# Mutating a minibinder against a Bacteroidota lipocalin-like protein

An arginine, hydrogen-bonded to the binder's backbone, stood out among the β-strand residues that formed the site on this lipocalin-like domain-containing protein from Bacteroidota. The binder was a 66-residue miniprotein with three helices. All structures and effects on binding described here came from calculation, not experiment.

Target sequence: MKTLLAGFAVAIAALACTNGSAEQSTTTPALVGTWQLQRGTLIEKGDTTVTDYTKKVSFIKIINDTHFAFMQHDLNKGADSTAVFVAGGGRYELNGNQYTEHLEYCNDRQWEGHDFTFTITLKGDTLVQQGVEKIEKAGIDRLNIEQYVRVKP

Starting binder: SEERRERLAELFAIFQEYLDYMSNDGDPAGDPELQEKVAEAALEFFENYTAEEIREFAREYRRQRG

Folding the sequences together gives this model.
């Protein structure tokens, strides 16, 4: 155990000596990871909808250095009228706490090509994002608040 | 309790203020104080209130307004 760690530590130290450039920039990975959606709250004029994503469905968002992807399915293997499968993804940008998704792929094709900017808050293993979603042709103009927890490997 | 309902009303007011700001072509970067208020409210919303509590509040709010 100690010898294996020492051997890898030496290799890591050699890696640290290679260029330093291999260690920069990617320290933003506080956002990078897999996130399990817990609760979605949609607020419109006079209407509020709360969805508990810990029951009957599972929704994850995977974020790497350049892209996000999300997928949702019902927990009944698509066997009844409550069946759901949603997926999408694209590039994102992060400027401070301003997180912009370019929704390039979506199973509901009318959402494709729209950009959505959210304010994000990271606290421990909790990610909260909130922002206004506006799609005029679909009549959508609402505040979307989503709360995620980090999925452990 | 009455205190929890009053706090929920305050959080909802913050969310409505943000929605109104954005609906009037507000730029999120143009009001960083409101941005921070909404972010803090959203975190409290998740940490301190169940989905059931929020739904019950929303129903009462509509009933009183409708």
């Amino acid at each position: 155990m100690k010898t294996l760690l020492a051997g890898f530590a030496v290799a890591i130290a050699a890696l640290a000596c290679t260029n330093g450039s291999a260690e920069q920039s990617t320290t933003t990975p506080a956002l990078v990871g897999t996130w399990q959606l817990q609760r979605g709250t949609l607020i419109e004029k006079g209407d509020t909808t709360v969805t508990d994503y810990t029951k009957k469905v599972s929704f994850i968002k995977i974020i790497n250095d350049t892209h996000f992807a999300f997928m949702q399915h019902d927990l009944n293997k698509g066997a009844d009228s409550t069946a759901v499968f949603v997926a999408g993804g694209g590039r994102y940008e992060l400027n401070g706490n301003q997180y912009t998704e370019h929704l390039e792929y979506c199973n509901d094709r009318q959402w494709e090509g729209h950009d959505f900017t959210f304010t994000i808050t990271l606290k421990g293993d909790t990610l909260v994002q909130q922002g206004v979603e506006k799609i005029e042709k679909a009549g959508i103009d609402r505040l979307n608040i989503e709360q995620y927890v980090r999925v452990k490997p | 309790s009455e205190e929890r309902r009053e706090r929920l009303a305050e959080l909802f007011a913050i969310f409505q203020e943000y929605l109104d700001y954005m609906s009037n072509d507000g730029d999120p970067a143009g009001d960083p104080e409101l941005q921070e208020k909404v972010a803090e409210a959203a975190l409290e919303f998740f940490e301190n209130y169940t989905a059931e509590e929020i739904r019950e509040f929303a129903r009462e709010y509509r009933r009183q307004r409708g």

The arginine was target R39. Each mutant was made from, and compared with, the best design so far, called the reference. Residues belong to the binder unless assigned to the target.

## M22->L

M22->L, in helix 1, was predicted to diminish binding. Leucine still lay against target V132, but Y18 and L19 lost touch with that valine, suggesting that the branched side chain disturbed its neighbours' packing.

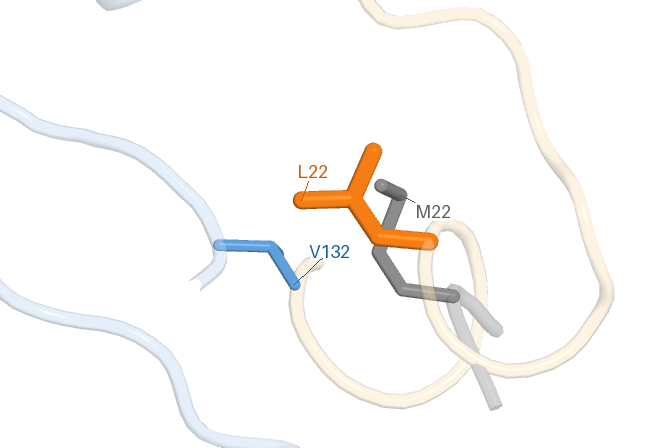
M22->L beside target V132, with the old side chain in gray, the new one in orange and target residues in blue. Dashes in these pictures mark polar contacts in a single prediction; only those that persist from model to model count as bonds in the text.

## M22->F

Predicted binding was essentially unchanged by M22->F. The ring took over methionine's contact with target V132, so the position apparently had room for a larger hydrophobic group. M22 was retained.

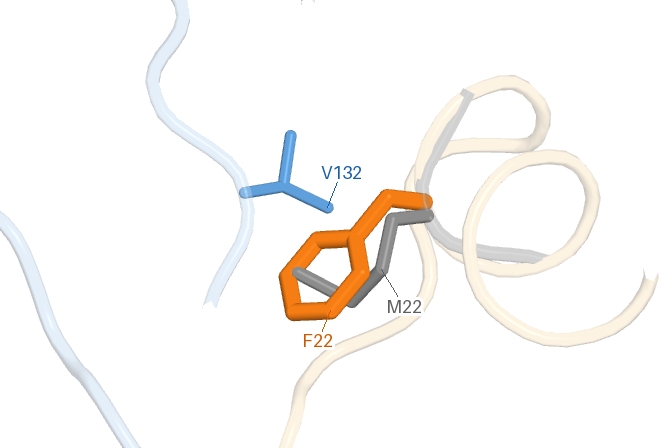
M22->F beside target V132.

## F45->I

F45->I, in helix 2, had little effect on predicted binding. Phenylalanine had rested on target T41 and hydrogen-bonded through its backbone to target R39, which isoleucine only grazed. New contacts elsewhere, including A42 with target I145, may have compensated. The reference stood.

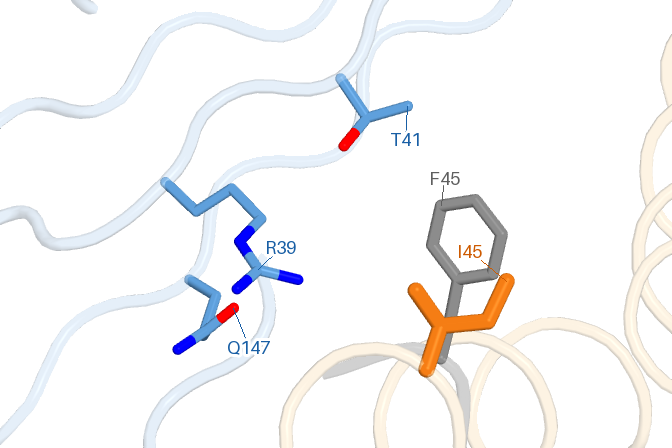
F45->I with target R39, T41 and Q147.

## I54->V + A58->L

Together, I54->V + A58->L in helix 3 were predicted to boost binding. Valine preserved the contact with target V50, while leucine packed against target T48, which alanine had scarcely reached. The backbone of T50 also gained a hydrogen bond to target R39. Fuller coverage of the strand was a plausible cause, although neither mutation was tested alone. This mutant became the reference.

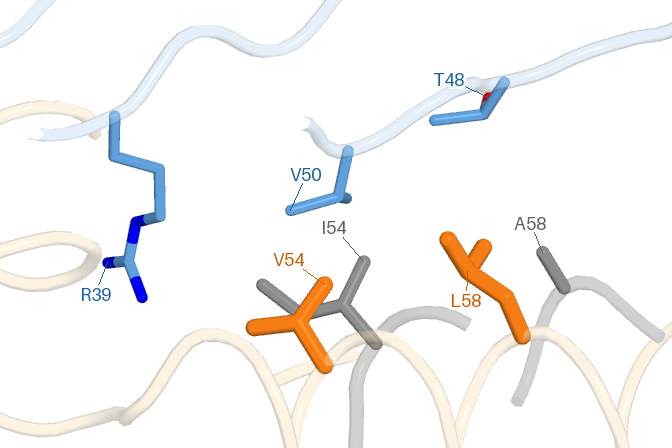
I54->V + A58->L with target R39, T48 and V50.

## F15->L

A large loss of binding was predicted for F15->L in helix 1. The ring had spanned target I43, L143 and I145, whereas leucine missed L143. F12 and F45 also lost packing, suggesting that the ring helped seat the wider interface.

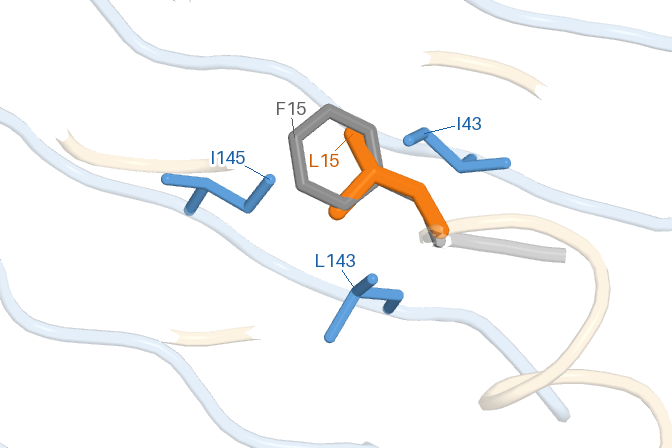
F15->L with target I43, L143 and I145.

## A39->F + L58->N

A39->F + L58->N was predicted to diminish binding severely, and no reliable pose emerged. In helix 2, A39 had only brushed target T121 and Q130, while L58 had covered target T48. A rigid ring might have crowded the first site, or a polar amide weakened the second; the effects could not be separated.

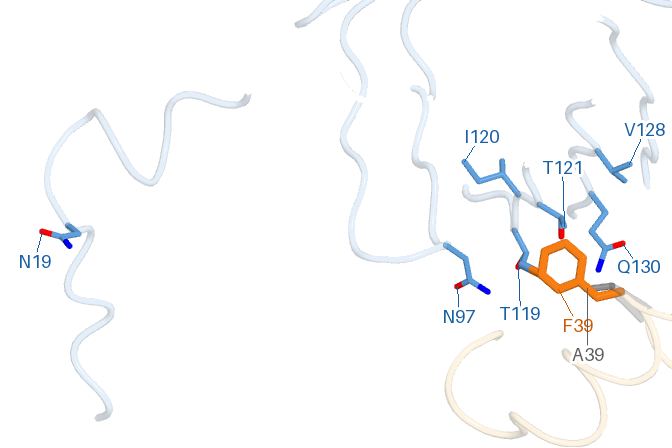
A39->F with nearby target residues, including T119, T121 and Q130.

## P28->N + A42->L

Binding was predicted to diminish with P28->N + A42->L. Both positions had made only marginal contact. Asparagine, in a loop, now hydrogen-bonded to target Q98 and T119, and leucine, in helix 2, pressed against target V128, Q130 and I145. However, F15 lost target I145, and L19 lost target I43 and E44, so the local gains may have displaced helix 1.

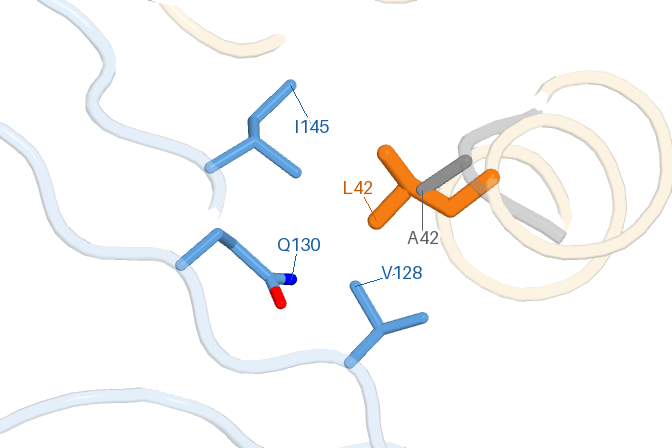
A42->L with target V128, Q130 and I145.

## F15->K

F15->K was predicted to diminish binding sharply, leaving the complex without a dependable pose. Replacing the ring with a flexible, charged chain probably suited the hydrocarbon surface of target I43, L143 and I145 poorly.

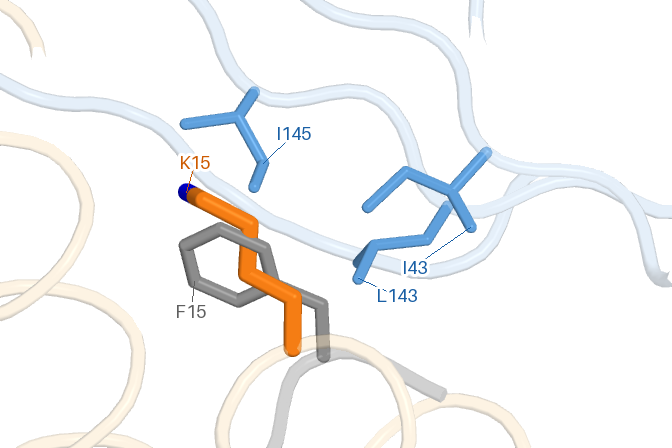
F15->K with target I43, L143 and I145.

## Y18->F + Y49->L

Predicted binding fell steeply with Y18->F + Y49->L, and the binder could not be placed with confidence. Y18, in helix 1, had leaned on target L143, and the backbone of loop residue Y49 had bonded to target R39. Either the missing hydroxyl at 18 or the missing aromatic side chain at 49 could have been responsible.

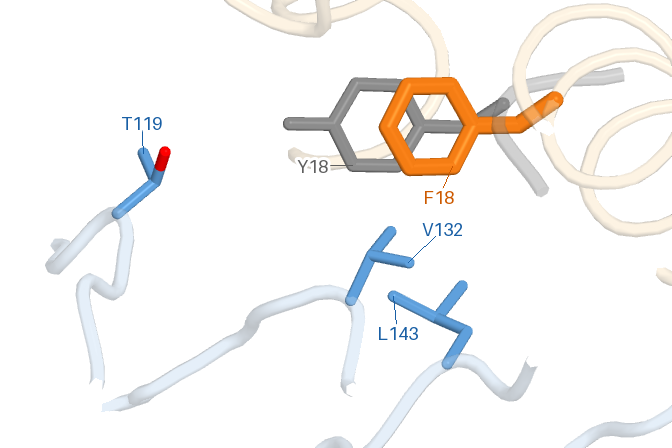
Y18->F with target T119, V132 and L143.

## R55->L + L58->T

The helix 3 pair R55->L + L58->T was predicted to diminish binding. Leucine touched target V50 but could not reproduce arginine's hydrogen bond to its backbone. Threonine still met target T48, though with less nonpolar surface to offer. Either change may have contributed.

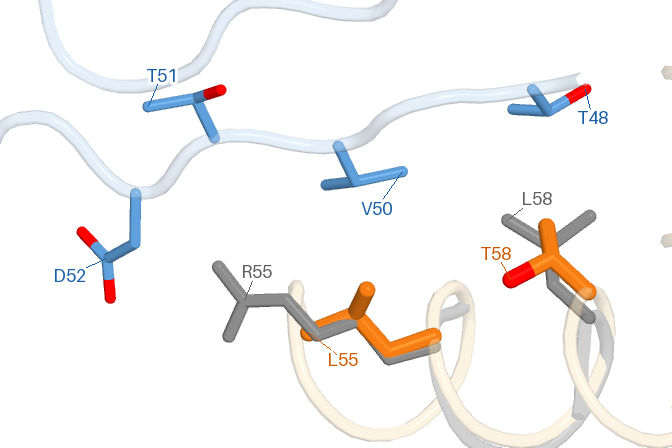
R55->L + L58->T with target T48, V50, T51 and D52.

## L19->K

L19->K, in helix 1, was predicted to boost binding. Lysine gave up leucine's contacts with target E44 and V132, kept those with target I43, R142 and L143, and formed a salt bridge with target D141. A hydrocarbon chain with a charged tip seemed well matched to this mixed surface. Y18 also gained hydrogen bonds to target T119 and the backbone of target Q130. The mutation was carried forward.

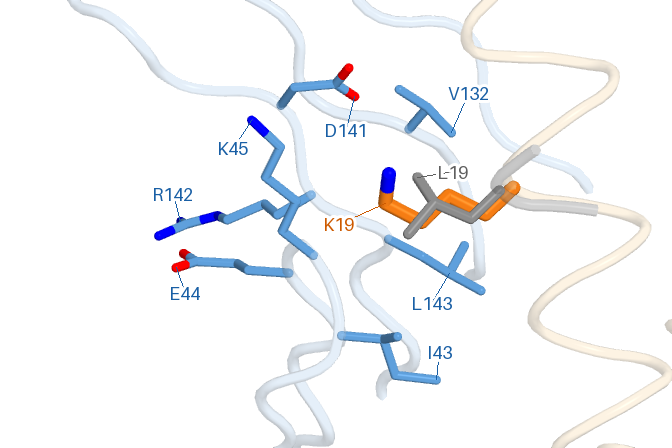
L19->K with nearby target residues, including I43, D141, R142 and L143.

## F46->Y

No appreciable change in binding was predicted for F46->Y in helix 2. Tyrosine kept the ring's packing on target R39, V128, I145, E146 and Q147, and added hydrogen bonds to target T41 and I145. These may only have repaid the cost of removing water from the hydroxyl. F46 stayed.

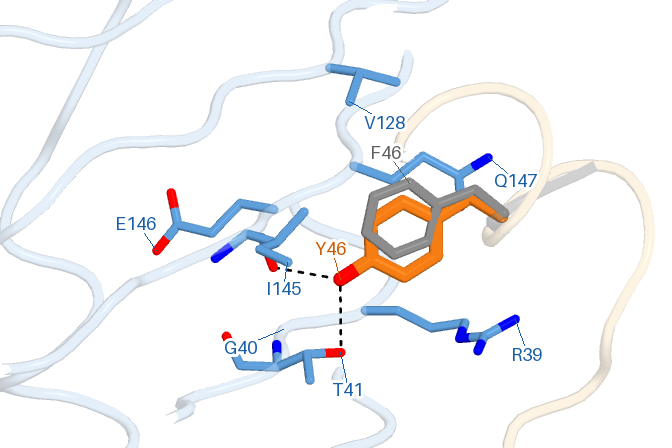
F46->Y with target residues including R39, T41 and I145, the old binder laid onto the new pose.

## F12->I + Q35->E

F12->I + Q35->E left predicted binding about level. In helix 1, isoleucine surrendered most of the ring's contact with target I43 and T48. In helix 2, glutamate kept glutamine's hydrogen bond to target T119 and added another to target Q130, while Y18 lost its bonds to both. Gains and losses perhaps cancelled, and the pair was not adopted.

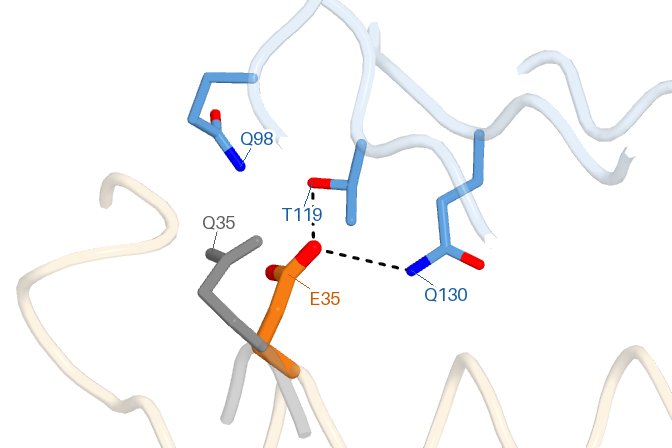
Q35->E with target Q98, T119 and Q130.

## Q35->Y

Q35->Y was predicted to diminish binding. Tyrosine exchanged the hydrogen bond to target T119 for one to target N97 and packed against both. Y18 and V38 lost their bonds to target Q130, possibly because the bulky ring shifted this polar network.

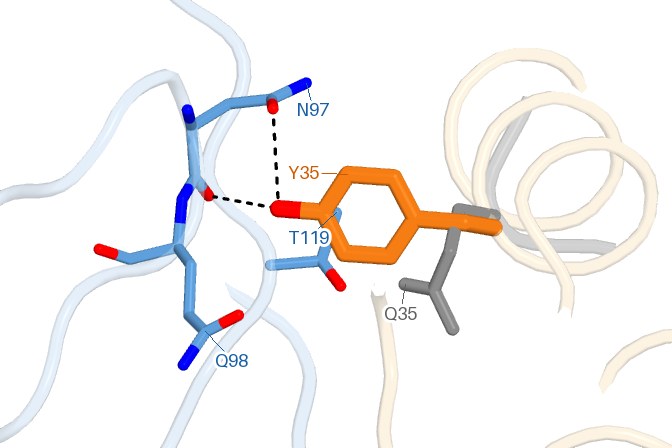
Q35->Y with target N97, Q98 and T119.

## F15->N + E47->S

With F15->N + E47->S, binding was predicted to diminish greatly, and no trustworthy pose was found. The pair removed the ring from target I43 and I145, along with the glutamate in helix 2 that formed a salt bridge with target K123. Earlier mutants made position 15 the likelier cause.

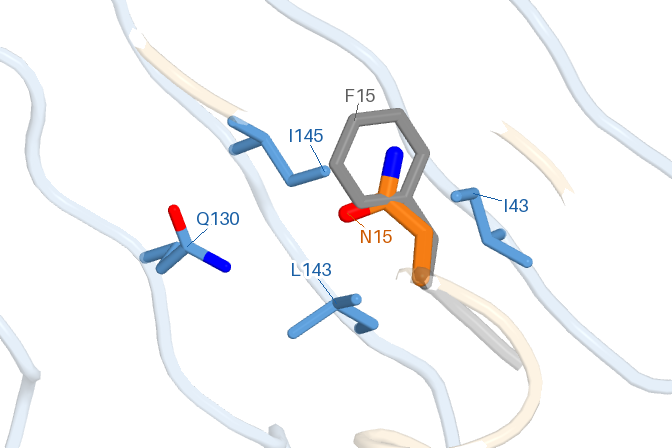
F15->N with target I43, Q130, L143 and I145.

## E47->Q

E47->Q was roughly neutral for predicted binding. The uncharged amide lost the salt bridge and hardly reached target K123, implying that this ion pair contributed little. The reference was unchanged.

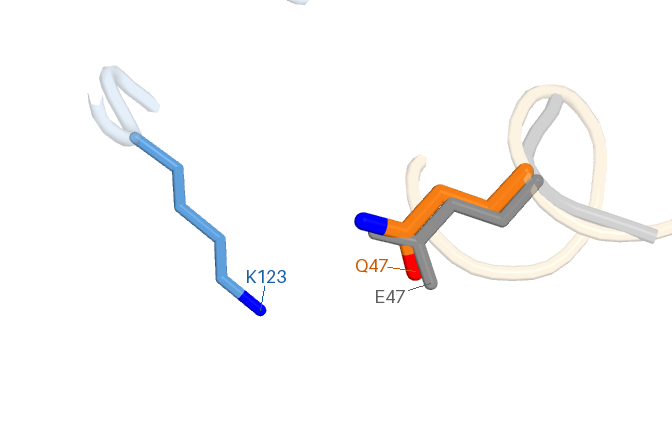
E47->Q beside target K123.

## F15->M

F15->M was predicted to diminish binding substantially. Methionine touched target I43 and I145 just as phenylalanine had, but Y18 lost its hold on target T119 and Q130. Hydrophobicity alone seemed insufficient without the ring's breadth and rigidity.

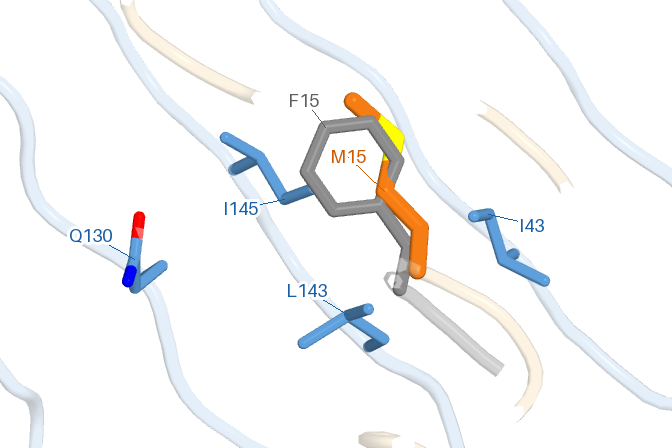
F15->M with target I43, Q130, L143 and I145.

## A39->M

A boost in binding was predicted for A39->M. Where alanine had barely reached the target, methionine lay across target N97, T119 and T121. Its flexible chain probably filled unused space against the threonine methyl groups, outweighing the loss of V38's backbone bond to target Q130. This mutant became the reference.

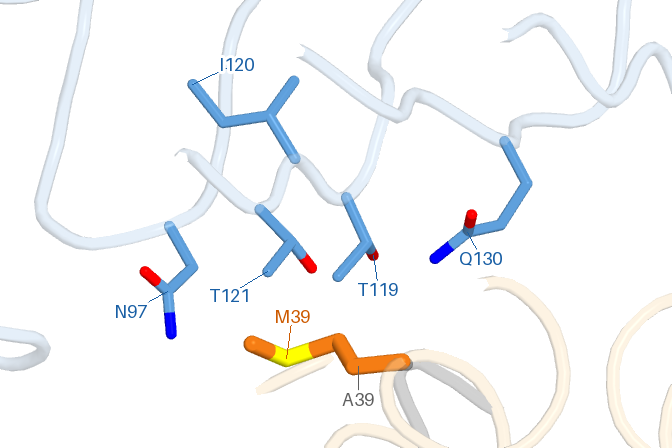
A39->M with target N97, T119, I120, T121 and Q130.

## F15->L

On this reference, F15->L was again predicted to diminish binding heavily. Leucine maintained contact with target I43 and I145, but F12 slipped off target I43 and Y18 lost its bond to the backbone of target Q130. As before, the ring appeared to support contacts beyond its own.

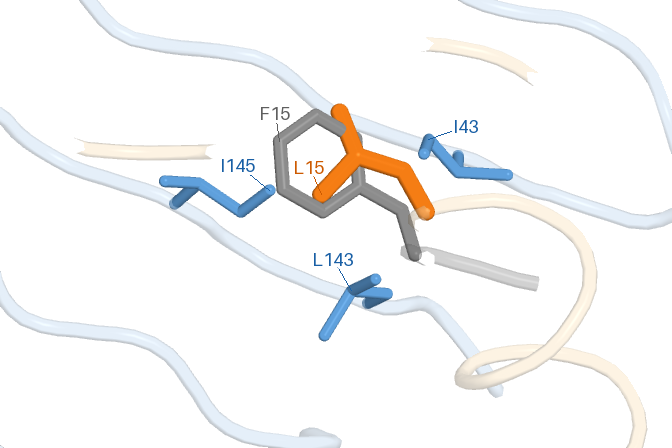
F15->L with target I43, L143 and I145.

## The final design and what the target favored

The best design carried L19->K + A39->M + I54->V + A58->L. It was predicted to bind far better than the starting binder, with a confidently modelled interface.

Final binder: SEERRERLAELFAIFQEYKDYMSNDGDPAGDPELQEKVMEAALEFFENYTAEEVREFLREYRRQRG

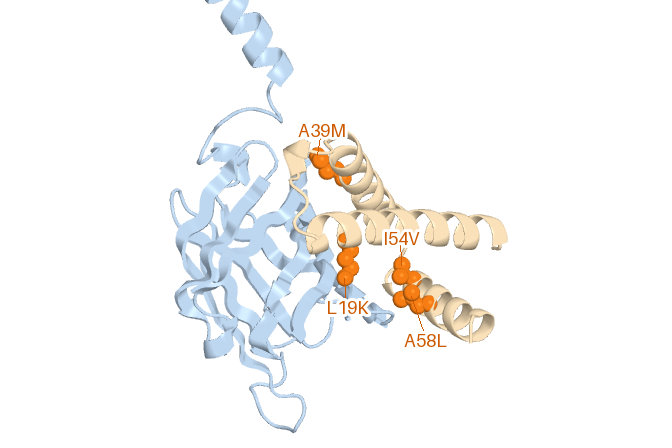
The final complex, with the target in pale blue, the binder in pale orange and the side chains that differ from the start as orange spheres.

Above all, the predictions favored phenylalanine at binder position 15, against target I43 and I145. Aliphatic, charged and polar replacements all belonged to much poorer designs. Nearby, they favored Y18 hydrogen-bonding to target T119 and Q130, and lysine at 19 near target D141, although its salt bridge was absent from the final model. Methionine or phenylalanine suited position 22, over target V132.

In helix 2, the models favored flexible methionine at 39, over target T119 and T121, and retained glutamine at 35 and an aromatic ring at 46. F45 and the charge of E47 were individually dispensable. In helix 3, they favored V54 with L58 along target V50 and T48, with R55 bonded to that strand's backbone.

The predictions argued against removing the ring at 15, placing leucine at 22 or placing tyrosine at 35. They also disfavored the paired changes at 18 and 49, 28 and 42, 39 and 58, and 55 and 58, without isolating a cause. New contacts appeared most useful when they left the neighbouring packing and hydrogen bonds largely intact.